Engineer: What surface does the binder cover on this hemerythrin-like metal-binding protein from Clostridium?

The target is MSLRWDDKLLIGVENVDKQHKELFNYLDKFLSAVKEGKGKQEIENALNFLEDYTIKHFHDEEEIQKRYRYPRMNEQCKQHEAFKKELKDLRSGFEDIGASVLLALNVQNKMVNWVKNHISTLDRDLGEYIKNKK

The starting 70-residue minibinder is SEEARVDALIREIRRLLHENLSPIEERQFLAALDELINDFPEPEEYPEIIERLELFLEYVKIFIAPVKAQ

Backbone model:
Amino acid sequence: MSLRWDDKLLIGVENVDKQHKELFNYLDKFLSAVKEGKGKQEIENALNFLEDYTIKHFHDEEEIQKRYRYPRMNEQCKQHEAFKKELKDLRSGFEDIGASVLLALNVQNKMVNWVKNHISTLDRDLGEYIKNKK
Amino acid sequence: SEEARVDALIREIRRLLHENLSPIEERQFLAALDELINDFPEPEEYPEIIERLELFLEYVKIFIAPVKAQ
């Protein structure tokens, strides 16, 4: 079982919503690789895809914020940088194969935290701001 | 009840961690469990928490399996 997308997470910006759904897909692939006992290389590859997509998503979202001159851009950027740092710190512990389960549990916790504290608050505010912008 | 299920899952996870892991490993897994649970979960969160605890338990069982623990 894995964390599932919920339509309550939609913010109303199609490209952002699509990328949020893809983040859950990449998370599920990483968690499944660990659960299925894949080798270190396959688990590392799945984590690389998740991290690379997260970085791309944050960049694309920040570009949207710049385009619309979103007044809370600094707040968004701080949360994005904090999340990227958390993932990077967790990856440094992955060097040991025996740590892959703990890594999976910690990555899942960070992703759920991000969903609750970031998508449901600041990203929703961004979506409403864009809707009202002419 | 969903609350009883949450309590049962937490108890089983804690038992497995204590019985099978070193003190350092146990502390690390307990920290991950504590982050999952939150201090005061709302009742509407219980279905999600149950799913996550069931997955946590699966991962713990994988970690303590003999082949991968070596």
């Amino acid at each position: 079982m894995s964390l599932r997308w919920d339509d309550k997470l939609l913010i109303g910006v199609e490209n952002v919503d699509k990328q949020h759904k893809e983040l859950f897909n990449y998370l599920d692939k990483f968690l499944s690789a660990v659960k299925e006992g894949k080798g270190k290389q396959e688990i590392e590859n799945a984590l690389n895809f998740l991290e690379d997509y997260t970085i791309k998503h944050f960049h694309d979202e920040e570009e949207i914020q710049k385009r619309y001159r979103y007044p809370r851009m600094n707040e968004q950027c701080k949360q994005h940088e904090a999340f990227k740092k958390e993932l990077k710190d967790l990856r440094s512990g992955f060097e040991d194969i025996g740590a892959s389960v703990l890594l999976a549990l910690n990555v899942q916790n960070k992703m759920v935290n991000w969903v609750k504290n970031h998508i449901s608050t600041l990203d929703r505010d961004l979506g409403e701001y864009i809707k009202n912008k002419k | 009840s969903e609350e009883a299920r949450v309590d049962a899952l937490i108890r089983e996870i804690r038992r497995l961690l204590h019985e099978n892991l070193s003190p350092i490993e146990e502390r690390q897994f307990l920290a991950a469990l504590d982050e999952l649970i939150n201090d005061f979960p709302e009742p509407e969160e219980y279905p999600e928490i149950i799913e996550r605890l069931e997955l946590f338990l699966e991962y713990v069982k994988i970690f303590i399996a003999p082949v991968k623990a070596q």

Analyst: Its second and third helices cover a mostly helical face, with hydrophobic V101, L102 and L105 flanked by polar K35, N109, K110 and K116. All structures and binding outcomes here are computed predictions, not measurements. Residues written like L105 are the target's, while "position" always refers to the binder.

Engineer: What about A to S at position 32, whose backbone hydrogen-bonds to N109, with L to N at position 55, which touches M1?

Analyst: A large predicted loss, with no reliable binding pose. Both replacements add polarity, which may disturb packing, but their effects can't be separated.

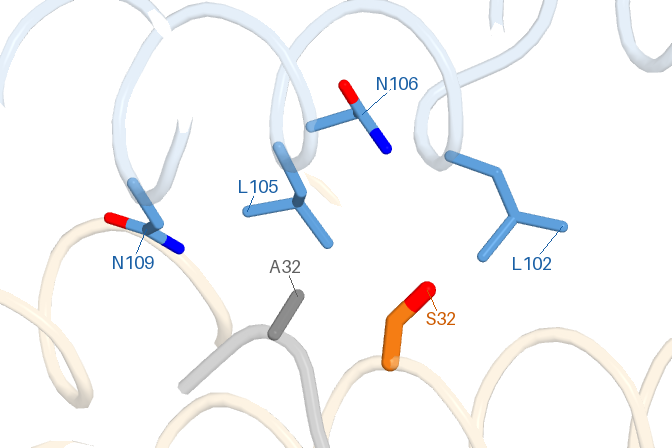
A to S at position 32 near L102, L105, N106 and N109, with the old side chain gray, the new orange and target residues blue. Only one of the repeated predictions is pictured each time, with dashes for its possible hydrogen bonds; the text counts only contacts that most of the models share.

Engineer: And A to T at position 32, plus E to V at position 35, which touches N109 and forms a salt bridge with K110?

Analyst: That is predicted to impair binding severely, leaving the placement uncertain. Valine can't keep the salt bridge, and two beta-branched residues may strain helix 2.

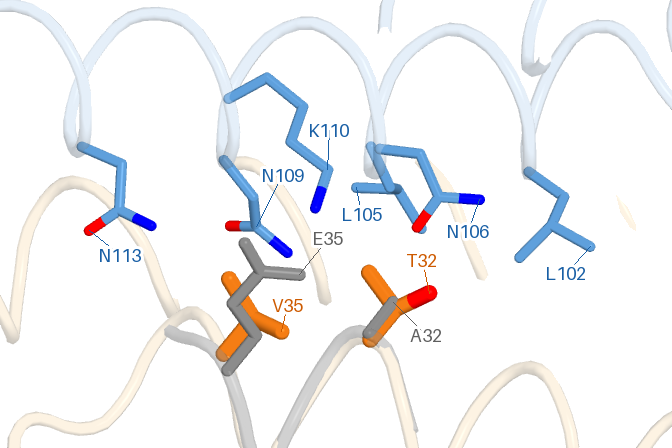
Threonine and valine at positions 32 and 35, overlaid on the incumbent's pose near N109 and K110.

Engineer: Suppose A to R at position 32 accompanies F to N at position 56, which rests against L105?

Analyst: Another large predicted loss, without a trustworthy pose. Arginine may crowd the interface, while asparagine would cover L105 poorly.

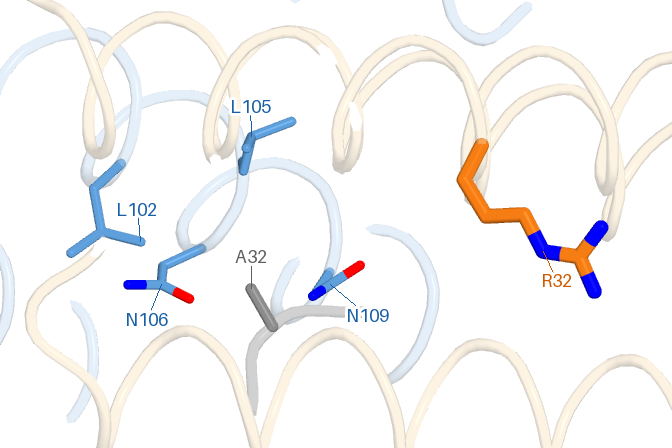
A to R at position 32, overlaid on the incumbent's pose near N106 and N109.

Engineer: Take Q to M at position 28, F to L at 29, Y to R at 59 and F to R at 63. What do the originals touch?

Analyst: Position 28 meets L102, and 29 meets V101, L102 and L105. Position 59 reaches from V34 to L105, and 63 touches V101. Predicted binding falls sharply, and no dependable complex emerges. Putting two charges against hydrophobic surface is a plausible cause.

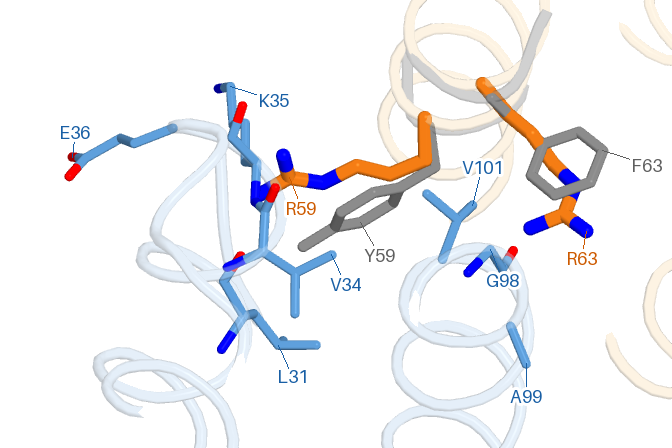
Arginines at positions 59 and 63, overlaid on the incumbent's pose near K35 and V101.

Engineer: How about F to R at position 29, E to D at 45, R to F at 52 and F to L at 56?

Analyst: Both original phenylalanines contact L105, position 45 pairs with K116, and 52 hydrogen-bonds to N109 and touches V112. The predicted loss is large and the pose unresolved. Removing both rings from L105 may contribute.

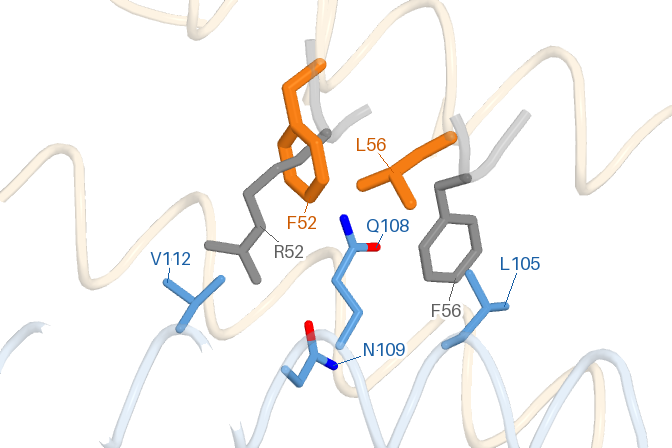
Phenylalanine and leucine at positions 52 and 56, overlaid on the incumbent's pose near L105 and V112.

Engineer: And Y to M at position 59? That helix 3 tyrosine hydrogen-bonds to the L31 backbone and contacts V34, K35, V101, A104 and L105.

Analyst: A predicted gain, making this the incumbent. Methionine keeps V34, K35 and L105, and position 55 picks up S2. A flexible hydrophobic chain may fit well enough to outweigh the lost hydrogen bond.

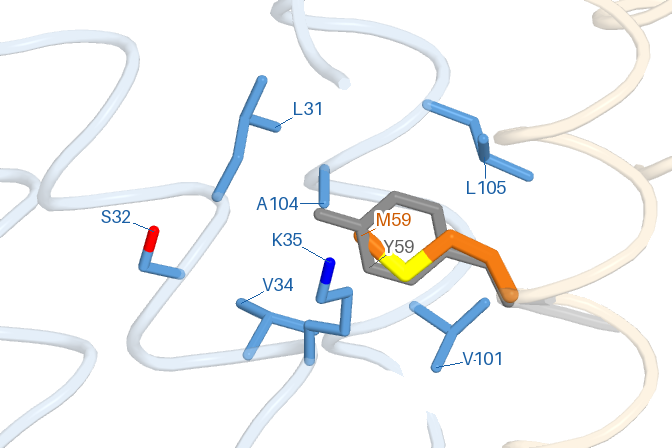
Y to M at position 59 among V34, K35 and L105.

Engineer: What of R to H at position 52, now beside N109, V112 and K116, with L to F at 55, beside S2?

Analyst: The pair is predicted to improve binding greatly, and both carry forward. Histidine hydrogen-bonds to S2 and touches L3, while phenylalanine spans M1, S2, L105 and Q108. Position 39 gains N113 and K116, though 35 and 58 lose contacts. Fuller packing and less repulsion from K116 could both help.

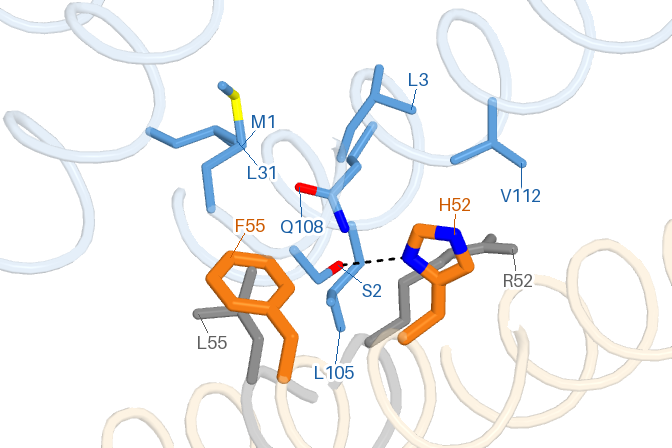
Histidine and phenylalanine at positions 52 and 55 near M1, S2 and Q108.

Engineer: Then F to Y at position 63, against V101?

Analyst: Predicted binding is essentially unchanged, so the incumbent stays. Tyrosine also reaches A99, but either ring apparently serves.

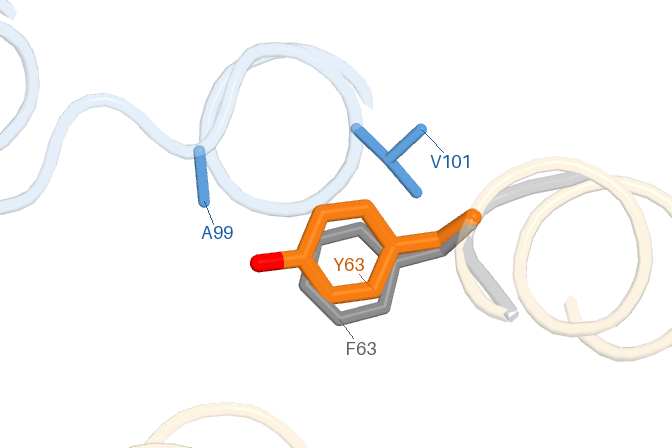
F to Y at position 63 beside A99 and V101.

Engineer: Consider F to V at position 29, E to D at 35, E to Q at 45 and M to L at 59.

Analyst: Positions 29 and 59 share V101 and L105, and the glutamates pair with K110 and K116. The design suffers a large predicted loss and has no credible pose. Hydrophobic packing and charge pairing may weaken together.

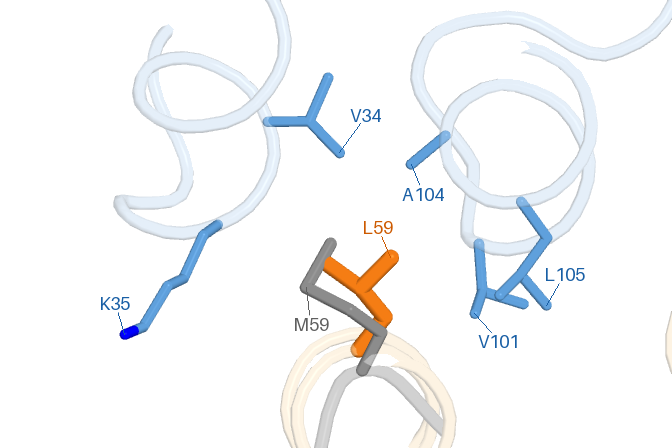
M to L at position 59 near V34, V101 and L105.

Engineer: What about E to D at position 35, L to R at 36, H to F at 52 and F to V at 63?

Analyst: Beforehand, 35 pairs with K110, 36 grazes N109, 52 bonds to S2 and 63 touches V101. This is predicted to impair binding. The K110 and S2 bonds vanish, as do position 39's contacts. Valine meets G98 and V101, and arginine reaches V112 but sits near K116. Lost polar contacts and repulsion probably outweigh the new packing.

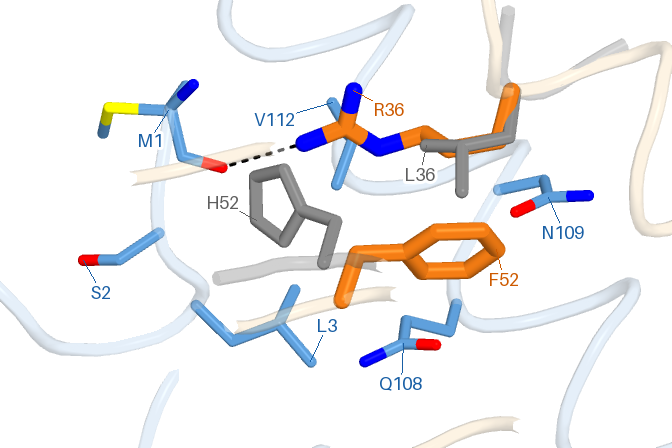
Phenylalanine and arginine at positions 52 and 36 near S2, N109 and V112.

Engineer: And F to T at position 55, which spans M1, S2, L105 and Q108, with F to Y at 56, on L105?

Analyst: Predicted binding drops steeply. Tyrosine retains L105, but threonine holds only M1, hydrogen-bonding to its backbone, and position 52 loses S2. The missing ring at 55 is a likely cause, though it isn't isolated.

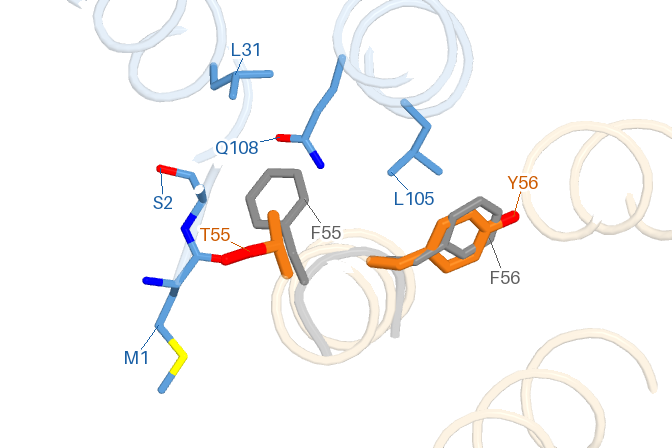
Threonine and tyrosine at positions 55 and 56 near M1, S2 and L105.

Engineer: How do L to T at position 36, D to L at 39, F to Y at 63 and P to E at 66 fare?

Analyst: In the incumbent, 36 grazes N109, 39 bonds to N113 and touches K116, 63 meets V101, and 66 has no steady partner. They give a predicted gain, and all carry forward. Threonine hydrogen-bonds to N109. Leucine lies across N109, V112 and N113, its backbone bonding to K116. Tyrosine adds A99, and glutamate just brushes G37. Since the tyrosine alone is neutral, a better fit along helix 2 may be responsible.

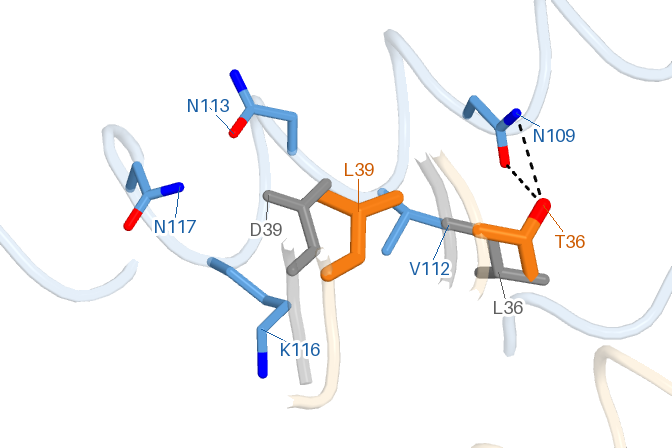
Leucine and threonine at positions 39 and 36 near N109, V112 and N113.

Engineer: What if that leucine on V112 and N113 changes, L to Q at position 39?

Analyst: The prediction hardly moves, and leucine stays. Glutamine keeps both contacts and adds hydrogen bonds to N109 and the N113 backbone. The site seems to accept either uncharged side chain.

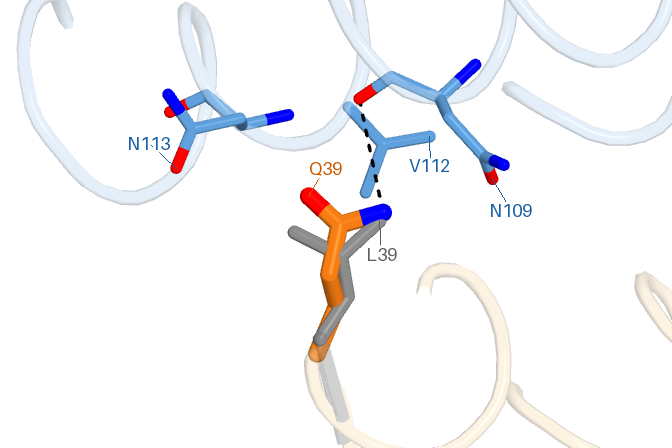
L to Q at position 39 beside N109, V112 and N113.

Engineer: And A to Y at position 32 alone, where the backbone bonds to N109?

Analyst: A large predicted loss. Tyrosine keeps that bond, touches L102 and hydrogen-bonds to N106, while position 55 loses M1. These contacts don't readily explain the drop, though the extra bulk may shift the binder.

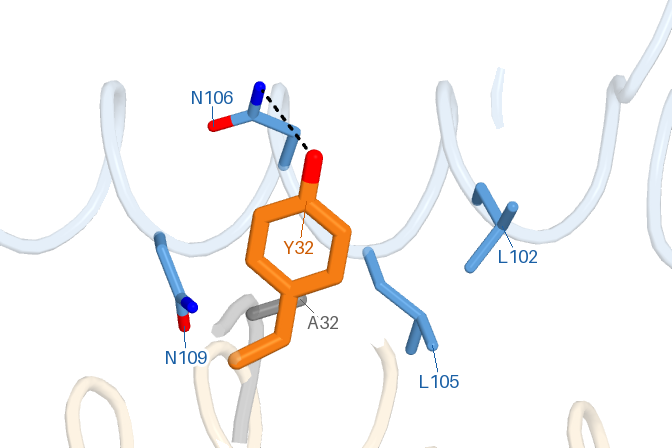
A to Y at position 32 near L102, N106 and N109.

Engineer: Take Q to M at position 28, A to F at 32, F to Y at 56 and M to N at 59.

Analyst: The originals meet L102, N109, L105 and the patch around V34, respectively. The set is predicted to impair binding badly, with no settled pose. Bulk at 32 and polarity at 59 are both suspects.

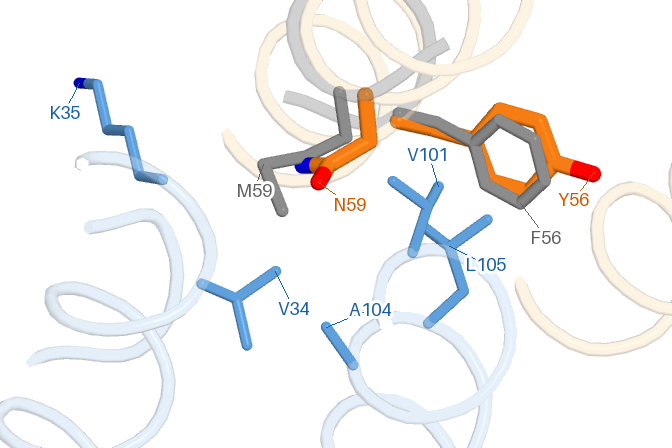
Asparagine and tyrosine at positions 59 and 56 near V34, V101 and L105.

Engineer: What about F to D at position 29, E to G at 35, L to V at 39 and Y to A at 63?

Analyst: Both rings cover V101, position 35 pairs with K110, and 39 lies on V112. The predicted loss is large, and the binder can't be placed reliably. Stripping hydrophobic cover probably hurts, and glycine may loosen helix 2.

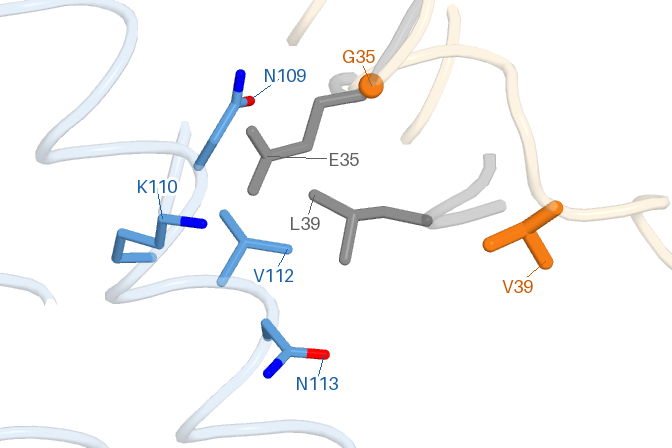
Valine and glycine at positions 39 and 35, overlaid on the incumbent's pose near K110 and V112.

Engineer: Which design comes out best?

Analyst: The incumbent, with threonine at position 36, leucine at 39, histidine at 52, phenylalanine at 55, methionine at 59, tyrosine at 63 and glutamate at 66. It shows a large predicted gain over the start, with a confidently modelled interface.

Its sequence is SEEARVDALIREIRRLLHENLSPIEERQFLAALDETINLFPEPEEYPEIIEHLEFFLEMVKIYIAEVKAQ

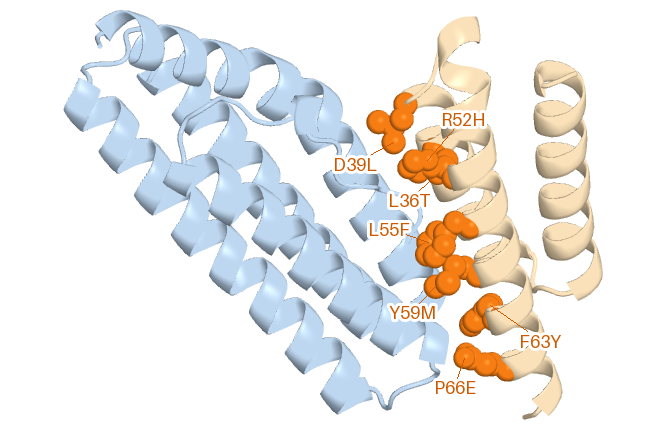
The final complex, with the target pale blue, the binder pale orange and replaced side chains as orange spheres.

Engineer: So what does this target want from a binder?

Analyst: The predictions favor hydrophobic cover over V101, L102 and L105, with phenylalanines at positions 29, 55 and 56, methionine at 59, and phenylalanine or tyrosine at 63. Around that, they favor histidine at 52 near S2, threonine at 36 for N109, leucine or glutamine at 39, and glutamates at 35 and 45 facing K110 and K116. Most of these preferences rest on grouped replacements, so they are tentative individually. The predictions also favor keeping alanine at 32, and avoiding bulk there, charged or small polar residues on the hydrophobic patch, and positive charge near K116.